User: The target is the GSKIP domain-containing protein from Pichia.

Target sequence: MSEVFCLKEYQFIVDNYTKLKYLEPLITKIELVKSDHSSSHLKVTWIEQVSERVFVDHEGWYVNPSEKYPTFEALAMKRSGGYHVKWGEALTERLNELDQLESD

Starting nanobody: QVQLQESGGGLVAAGGSLRLSCAASGNTFGISLMGWYRQAPGKERELVASIANFDTTKYADSVKGRFTISRDNAKNTVYLAMASLKPEDTAVYYCAALKVPILTSRYPGTEATAYWGQGTQVTVSS

Co-folded model of the target and the binder:
């Protein structure tokens, strides 16, 4: 897995949680941390106000390399109970918005 | 590109039960939420219950404790078990599905897409 591929994956996640309004409430803060001397990663502050270093490789997303997940969202569900609770609410709110637009 | 087919509606006495089913077909990869809305005559369509991937659920306050949403992922089918039915539950019930780009697309800016079924009538007699 190339460094360029990993950076693209990280930036995709940062863009989603900073640019898509319905996802913004799920995570307090997310930053791409680039490093010349160690692995780049995401610094994620969950809504519980706990920060963790999040990595991606060819096997998936992880905080602990012995427990990898196929998507960032799957990892977030395990690392943040608040993310899990709010996920259904966020998607439902988006569907409600789309319903209102169609009704008008 | 996604078709939703509801079944299980009908006439039932107050206090009774019904089970609605909604089967999704077509390009169902990436559906992240399914749910039920209802519309009574002269009213706006309102959320009844929803179930997201990872099995998180939401219910309207008016149905909590009486209605249960569930999903069979192998069949792309969502169910609404309705118990202790009341005349005010009378409505056309619509199945809905939402595709969210973050789960099916790697690029931001792709709009979420909603799909709707044709509706099934539920009538609760007093």
């Amino acid at each position: 897995m190339s460094e360029v591929f990993c950076l693209k994956e990280y930036q995709f996640i940062v863009d989603n949680y900073t640019k898509l309004k319905y996802l913004e409430p799920l995570i307090t803060k997310i930053e791409l941390v680039k490093s010349d001397h160690s692995s780049s990663h995401l610094k994620v502050t969950w809504i519980e106000q706990v920060s963790e270093r999040v990595f991606v490789d060819h096997e998936g997303w992880y905080v602990n390399p012995s427990e990898k997940y196929p998507t960032f969202e799957a990892l977030a569900m395990k690392r943040s109970g608040g993310y899990h609770v709010k996920w259904g609410e966020a998607l439902t709110e988006r569907l409600n918005e789309l319903d209102q637009l169609e009704s008008d | 590109q996604v078709q939703l087919q509801e079944s299980g509606g009908g006439l039932v006495a107050a206090g009774g039960s019904l089970r609605l089913s909604c089967a999704a077909s077509g390009n169902t990869f990436g559906i992240s939420l399914m749910g039920w809305y209802r519309q009574a005559p002269g009213k706006e369509r309102e959320l009844v219950a929803s179930i997201a991937n990872f099995d998180t659920t939401k219910y309207a306050d008016s149905v909590k404790g009486r209605f249960t949403i569930s999903r069979d992922n192998a069949k792309n089918t969502v169910y609404l078990a309705m118990a202790s039915l009341k005349p005010e539950d009378t409505a056309v019930y619509y199945c809905a599905a939402l595709k969210v780009p973050i789960l099916t697309s790697r690029y931001p800016g792709t709009e979420a897409t909603a799909y709707w079924g044709q509706g099934t009538q539920v009538t609760v007699s007093s």

Reply: Every structure and binding effect discussed here is a computational prediction, not a measurement.

User: With each chain numbered sequentially, what does Y107W do? The binder's Tyr107, in CDR3, has no stable contact with the target.

Reply: This mutant is predicted to bind worse, so the starting design remains the running best. The model cannot place it reliably on the target, which leaves no contacts to explain the loss.

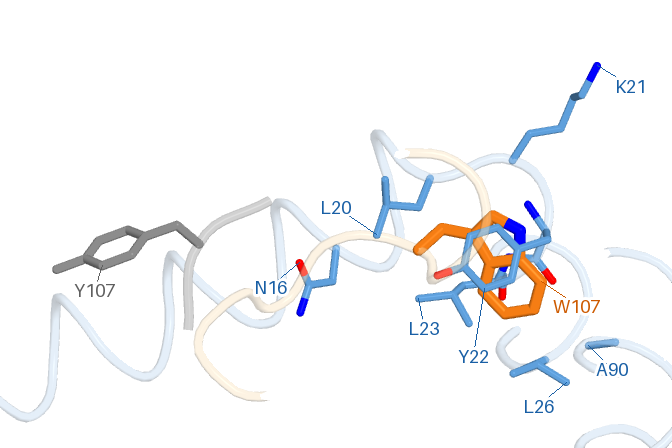
Y107W is overlaid on the earlier pose near target Leu20, Tyr22 and Leu26, with the old side chain gray, the new one orange and target residues blue. Here and below, any dashes link polar atoms that lie close in one sampled model; only those that persist from model to model count as bonds in the text.

User: What about L33S+K58M? Leu33 in CDR1 rests against target Leu91 and Leu95, and Lys58 in CDR2 against target Thr92.

Reply: The pair is expected to hurt badly and is dropped. No reliable binding pose emerges. A small, polar serine would probably cover the two target leucines poorly, though Met58 may share the blame.

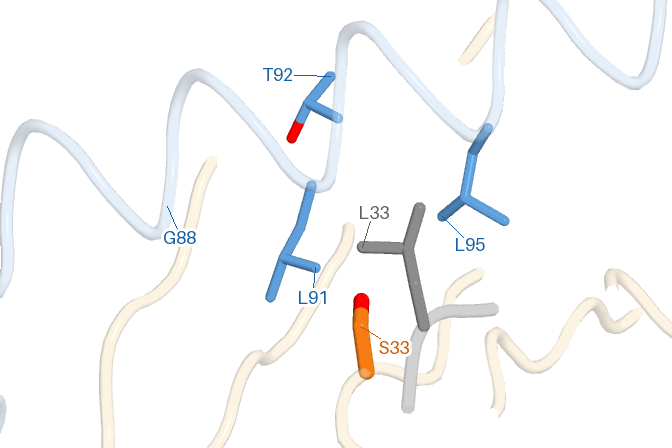
L33S is shown with target Leu91, Thr92 and Leu95.

User: And S32Y+S105N? Ser32 in CDR1 grazes target Leu91, while Ser105 in CDR3 has no consistent partner.

Reply: By the model, this mutant is far less likely to bind than the starting design, which stays. Its placement is uncertain. Tyrosine might crowd the interface, but the two mutations cannot be judged separately.

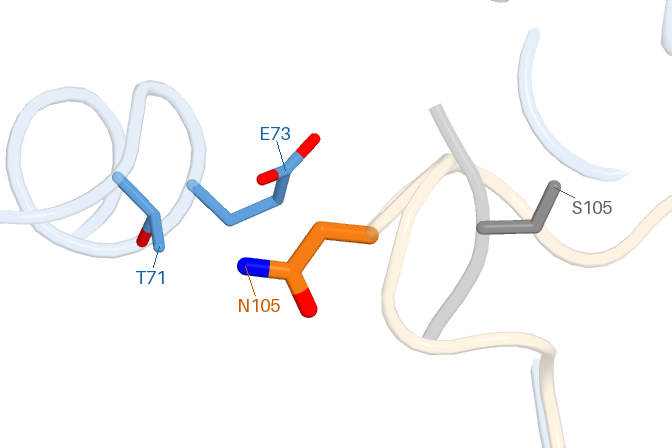
S105N is overlaid on the earlier pose beside target Thr71 and Glu73.

User: How does T56Q fare? Thr56 in CDR2 hydrogen-bonds to the backbone of target Gly88.

Reply: It is predicted to bind more tightly and becomes the running best. Gln56 hydrogen-bonds to the backbone of target His84 and lies against Trp87 and Gly88, while binder Phe54 gains contact with target Glu73. The longer side chain probably covers more of this helix while still supplying a polar tip.

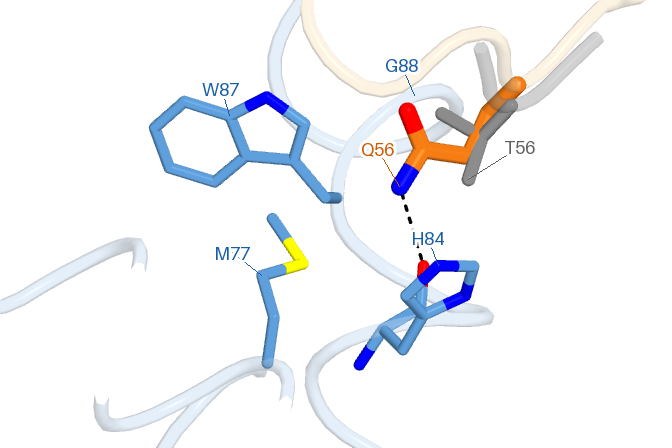
T56Q is shown with target His84, Trp87 and Gly88.

User: What does Y107W do with Gln56 in place? Binder Tyr107 still lacks a stable contact.

Reply: Again it is expected to hurt, and Tyr107 stays. This time Trp107 meets target Leu26, Trp87 and Ala90, but binder Leu47 loses target Thr92. Accommodating the larger ring may disturb the fit elsewhere.

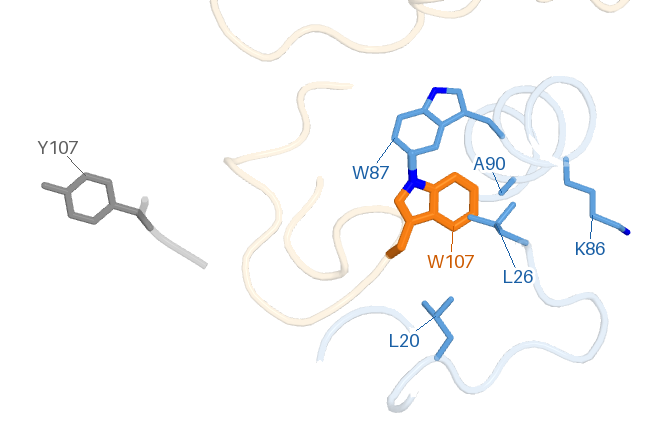
Y107W is shown near target Leu26, Trp87 and Ala90, with the old binder overlaid on the new pose.

User: What about F54Y+A96R? Phe54 in CDR2 touches target Glu73, Ala74, Met77 and Trp87; Ala96 in CDR3 only brushes target Leu95.

Reply: This mutant is predicted to bind better, and both mutations join the running best. Tyr54 keeps target Met77 and Trp87, while Arg96 lies along Leu95 and forms a salt bridge with Asp99. Binder Ser32 and Ala112 gain contacts as Leu33 and Tyr37 lose some. Arginine plausibly suits a hydrophobic patch beside an acid, although its contribution is not isolated.

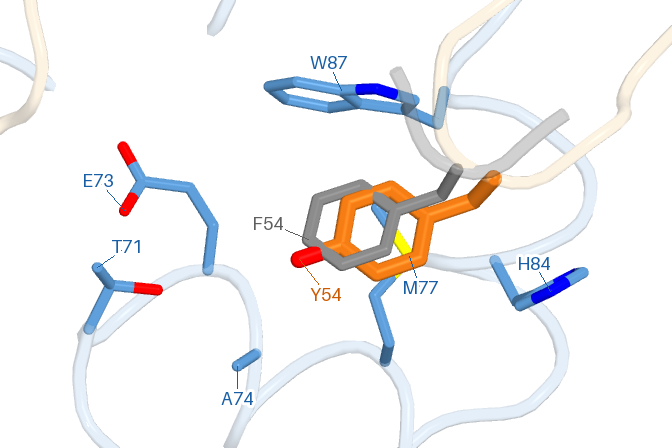
F54Y is shown with target Glu73, Met77, His84 and Trp87.

User: And S32N+A112L? Binder Ser32 now sits against target Leu91, and Ala112 in CDR3 against target Arg94.

Reply: Predicted binding is about the same, so neither is kept. Asn32 still touches Leu91, and Leu112 reaches target Leu98 as well as Arg94. The extra contact brings no evident net benefit.

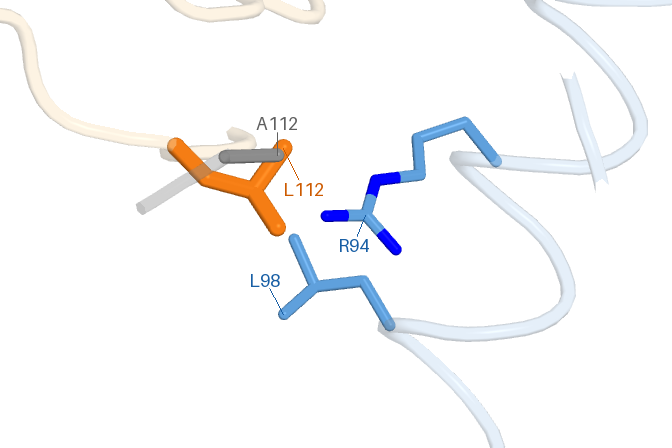
A112L is shown beside target Arg94 and Leu98.

User: What happens with N53E+L103R? Asn53 in CDR2 hydrogen-bonds to target Trp87, and Leu103 in CDR3 contacts target Asn16, Tyr17 and Glu73.

Reply: The mutant is predicted to bind far more weakly and is set aside. It has no dependable pose. Both mutations put charge where neutral residues meet the target, which may be costly if those charges are shielded from water.

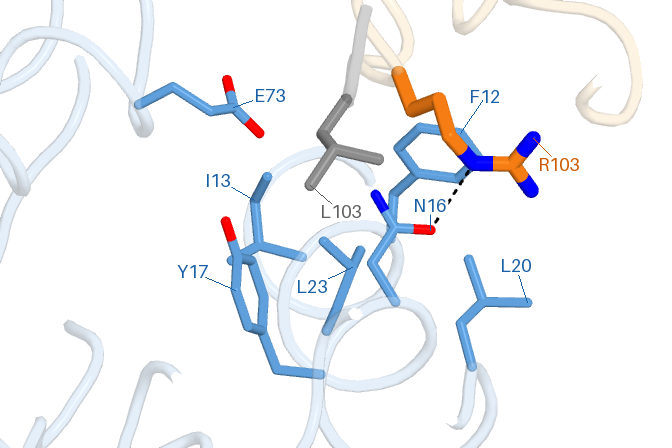
L103R is shown among target Phe12, Asn16, Tyr17 and Glu73.

User: How about A112M+A114Y? In CDR3, Ala112 touches target Arg94, and Ala114 just reaches target Leu95 and Leu98.

Reply: Together they are expected to hurt, so both alanines stay. Met112 contacts target Tyr22, Arg94 and Leu98, and Tyr114 covers Leu95 and Leu98. Binder Tyr54 gains a backbone hydrogen bond to target His84 but loses Trp87. Added bulk here may compromise the packing of CDR2.

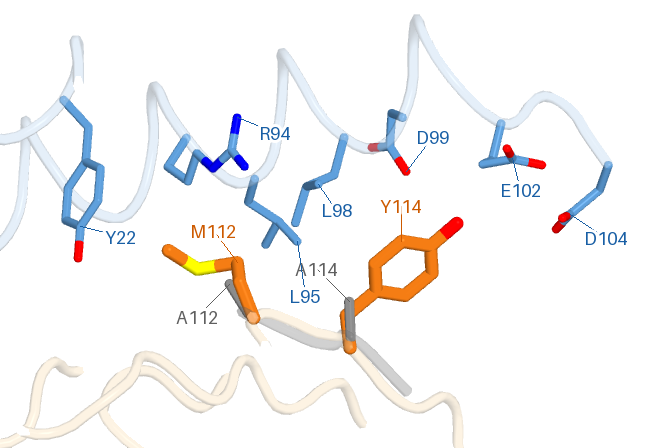
A112M and A114Y are shown with target Tyr22, Arg94, Leu95 and Leu98.

User: What of I102R+L103F? Ile102 in CDR3 skims target Thr71, while its neighbor Leu103 meets target Asn16, Tyr17 and Glu73.

Reply: The model makes this mutant much less likely to bind, and the running best stands. The binder shifts, with Arg102 grazing target Phe12 and Phe103 meeting Asn16, Glu73 and Trp87. Despite gains elsewhere, binder Val100 leaves target Leu91, and binder Thr104 and Ser105 lose their hydrogen bonds to target Glu9. The larger side chains may unseat the loop.

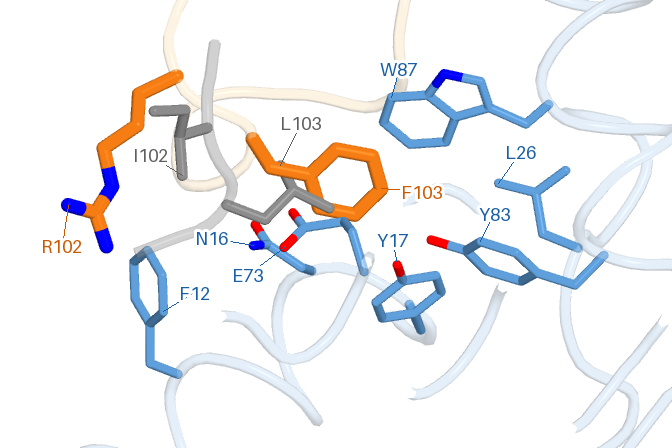
I102R and L103F are shown with target Phe12, Asn16, Glu73 and Trp87.

User: And Y54W+L98F? Binder Tyr54 lies against target Met77 and Trp87, and the binder's Leu98, in CDR3, against target Leu91 and Leu95.

Reply: This combination is predicted to bind far worse and is not kept. The model finds no convincing arrangement for it. Either enlarged side chain could be too bulky for an already occupied space.

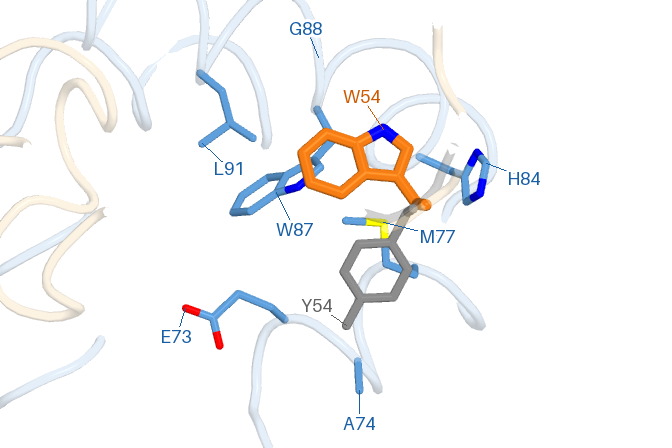
Y54W is overlaid on the earlier pose near target Met77, His84 and Trp87.

User: What does N53V+L98I do? Binder Asn53 hydrogen-bonds to target Trp87, and binder Leu98 contacts target Leu91 and Leu95.

Reply: It is expected to hurt greatly, leaving the running best unchanged. No trustworthy pose results. Valine cannot make asparagine's side-chain hydrogen bond, and isoleucine branches closer to the backbone than leucine, so lost polarity, altered shape or both may matter.

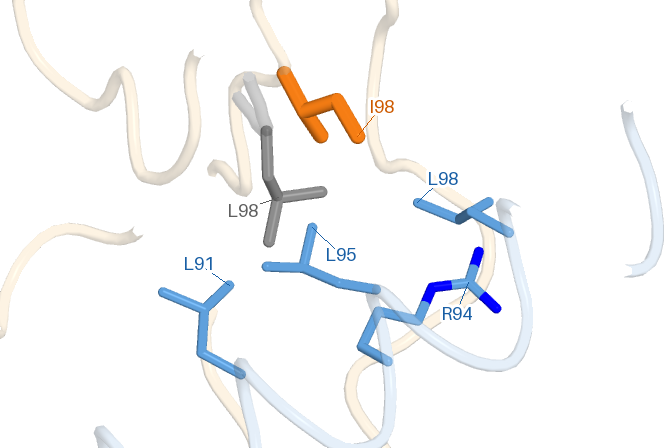
The binder's L98I is shown with target Leu91, Arg94 and Leu95.

User: How does Y54T+L103N fare? Binder Tyr54 touches target Met77 and Trp87; binder Leu103 touches target Asn16, Tyr17 and Glu73.

Reply: It is predicted to bind much more weakly and is discarded. In a shifted pose, Thr54 contacts target Met77, His84 and Trp87, but Asn103 only brushes Phe12 and Thr71. Binder Gln56, Val100 and Thr104 lose contacts with target Trp87, Leu91 and Glu9, respectively. Losing leucine's hydrophobic bulk may loosen CDR3, though Thr54 could contribute.

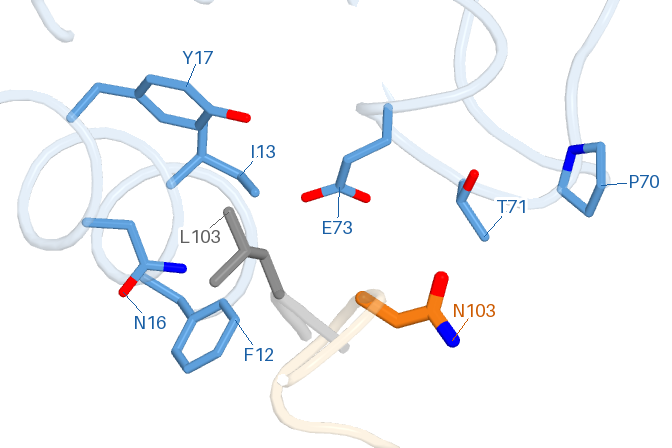
L103N is shown with target Phe12, Asn16, Tyr17 and Thr71.

User: What about Q56T+T104S? Binder Gln56 lies against target His84 and Trp87 and bonds to the His84 backbone. Thr104 in CDR3 hydrogen-bonds to target Glu9.

Reply: This mutant is less likely to bind, by the model, so neither mutation is kept. Ser104 preserves the bond to Glu9, whereas Thr56 makes only glancing contact with target His84, Val85 and Gly88. Together with the earlier single mutation, this suggests that glutamine's reach matters.

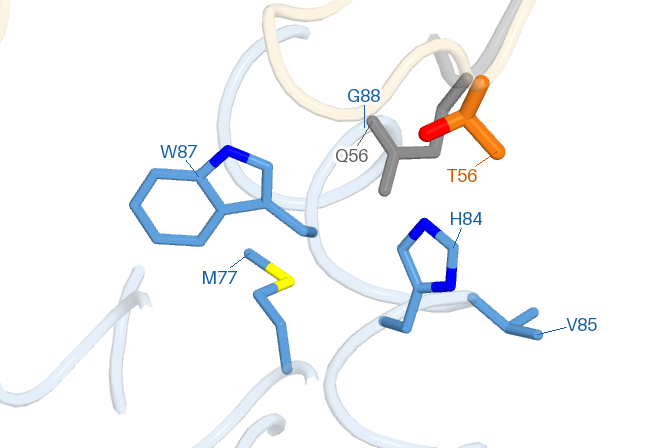
Q56T is shown beside target His84, Val85, Trp87 and Gly88.

User: And N53A+R96V? Binder Asn53 bonds to target Trp87, while binder Arg96 touches target Leu95 and pairs with Asp99.

Reply: These are expected to hurt severely, and the running best holds. Ala53 has no lasting contact, and Val96 keeps Leu95 without the salt bridge. Framework Arg45 picks up target Asp99, and framework Tyr37 bonds to target Asn96, apparently without compensating. Either lost polar interaction could underlie the drop.

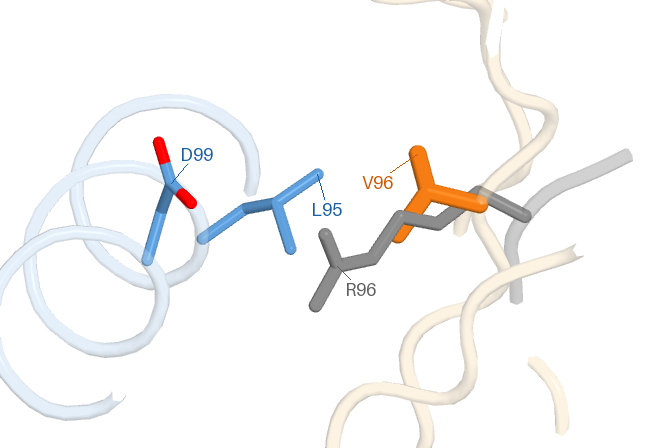
R96V is shown with target Leu95 and Asp99.

User: What happens with K58Q+G109N? Binder Lys58 now hardly reaches target Thr92, and Gly109 in CDR3 has no regular partner.

Reply: The mutant is predicted to bind more tightly and becomes the running best. Gln58 rests against target Glu89. Asn109 has no stable contact, but its neighbors Pro108 and Thr110 gain target Phe12, while binder Leu103 loses its packing against target Glu73. Glutamine may fit its site better, or replacing flexible glycine may steady CDR3; the pair cannot distinguish these explanations.

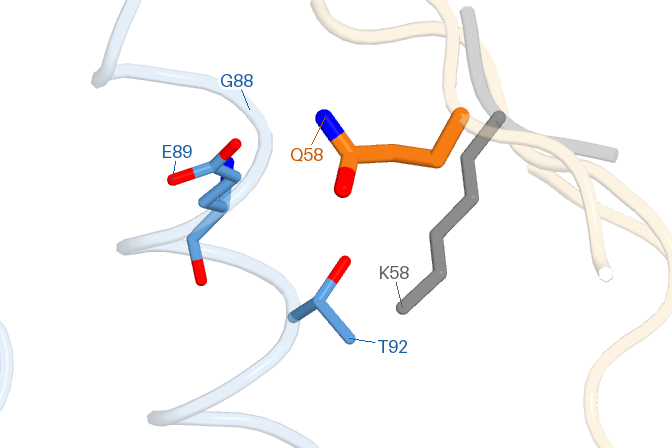
K58Q is shown with target Gly88, Glu89 and Thr92.

User: How about Y54M+A114I? Binder Tyr54 contacts target Met77 and Trp87, with a backbone hydrogen bond to His84. Binder Ala114 lightly touches target Leu95 and Leu98.

Reply: This one is predicted to bind worse and is dropped. Ile114 reaches target Leu95, Leu98, Asp99 and Glu102, but Met54 retains only Met77. Losing the aromatic ring's contact with Trp87 may outweigh the gains, or position 114 may favor a small residue.

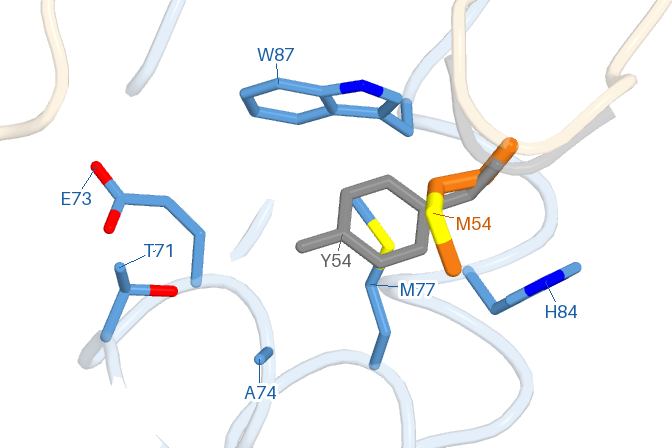
Y54M is shown with target Met77, His84 and Trp87.

User: What does L103Y do? Binder Leu103 now nestles against target Phe12, Ile13, Asn16 and Tyr17, with a backbone hydrogen bond to Glu73.

Reply: The mutation is expected to hurt, so leucine stays. Tyr103 contacts target Phe12, Asn16, Leu23 and Glu73 and hydrogen-bonds to Tyr22, but gives up Ile13 and Tyr17. Binder Ile102 also loses target Thr71, and binder Thr110 loses Phe12. The longer ring probably sits differently and disturbs the surrounding loop.

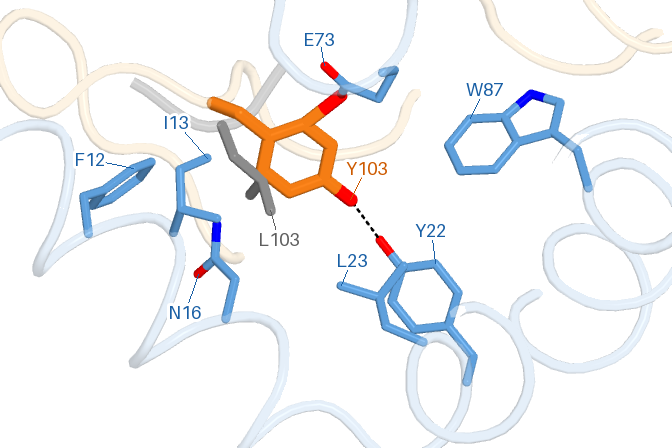
L103Y is shown with target Phe12, Asn16, Tyr22, Leu23 and Glu73.

User: Which design is best overall?

Reply: The one carrying F54Y+T56Q+K58Q+A96R+G109N. It is predicted to bind far better than the start, with a confidently modelled interface.

Final sequence: QVQLQESGGGLVAAGGSLRLSCAASGNTFGISLMGWYRQAPGKERELVASIANYDQTQYADSVKGRFTISRDNAKNTVYLAMASLKPEDTAVYYCRALKVPILTSRYPNTEATAYWGQGTQVTVSS

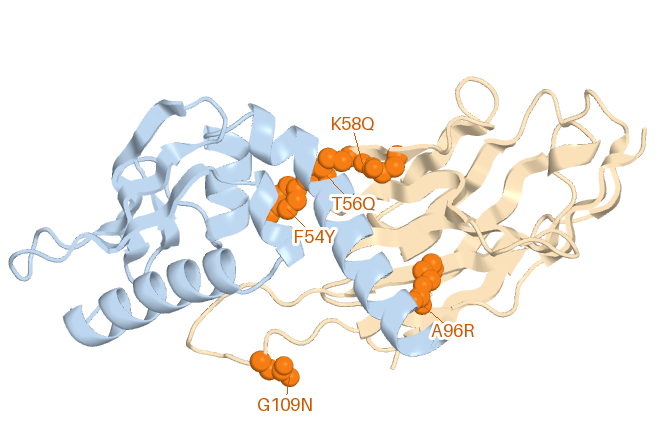
The whole final complex is shown with the target pale blue, the binder pale orange and the side chains that differ from the start as orange spheres.

User: What does this target want from a binder?

Reply: The predictions favor covering the target's helical stretch from His84 to Asp99. In CDR2, that means Asn53 hydrogen-bonding to target Trp87, a tyrosine-sized ring at 54 against Met77 and Trp87, and glutamine at 56 reaching the His84 backbone. Of the retained mutations, only T56Q has a predicted benefit shown in isolation. Further along, binder Gln58 meets target Glu89, the aliphatic binder residues Leu33, Leu98 and Val100 cover target Leu91, and binder Arg96 spans target Leu95 and Asp99.

At a second patch, the predictions favor leucine at binder position 103, against target Phe12, Ile13, Asn16 and Tyr17, with small hydroxyl side chains at 104 and 105 bonding to target Glu9.

They disfavor tryptophan at binder position 107 and tyrosine at 103. On the evidence of paired mutations, they also argue against replacing binder Leu33, Asn53 or Leu98, or enlarging Ala114. New contacts are not enough: added bulk that displaces existing packing is generally expected to hurt.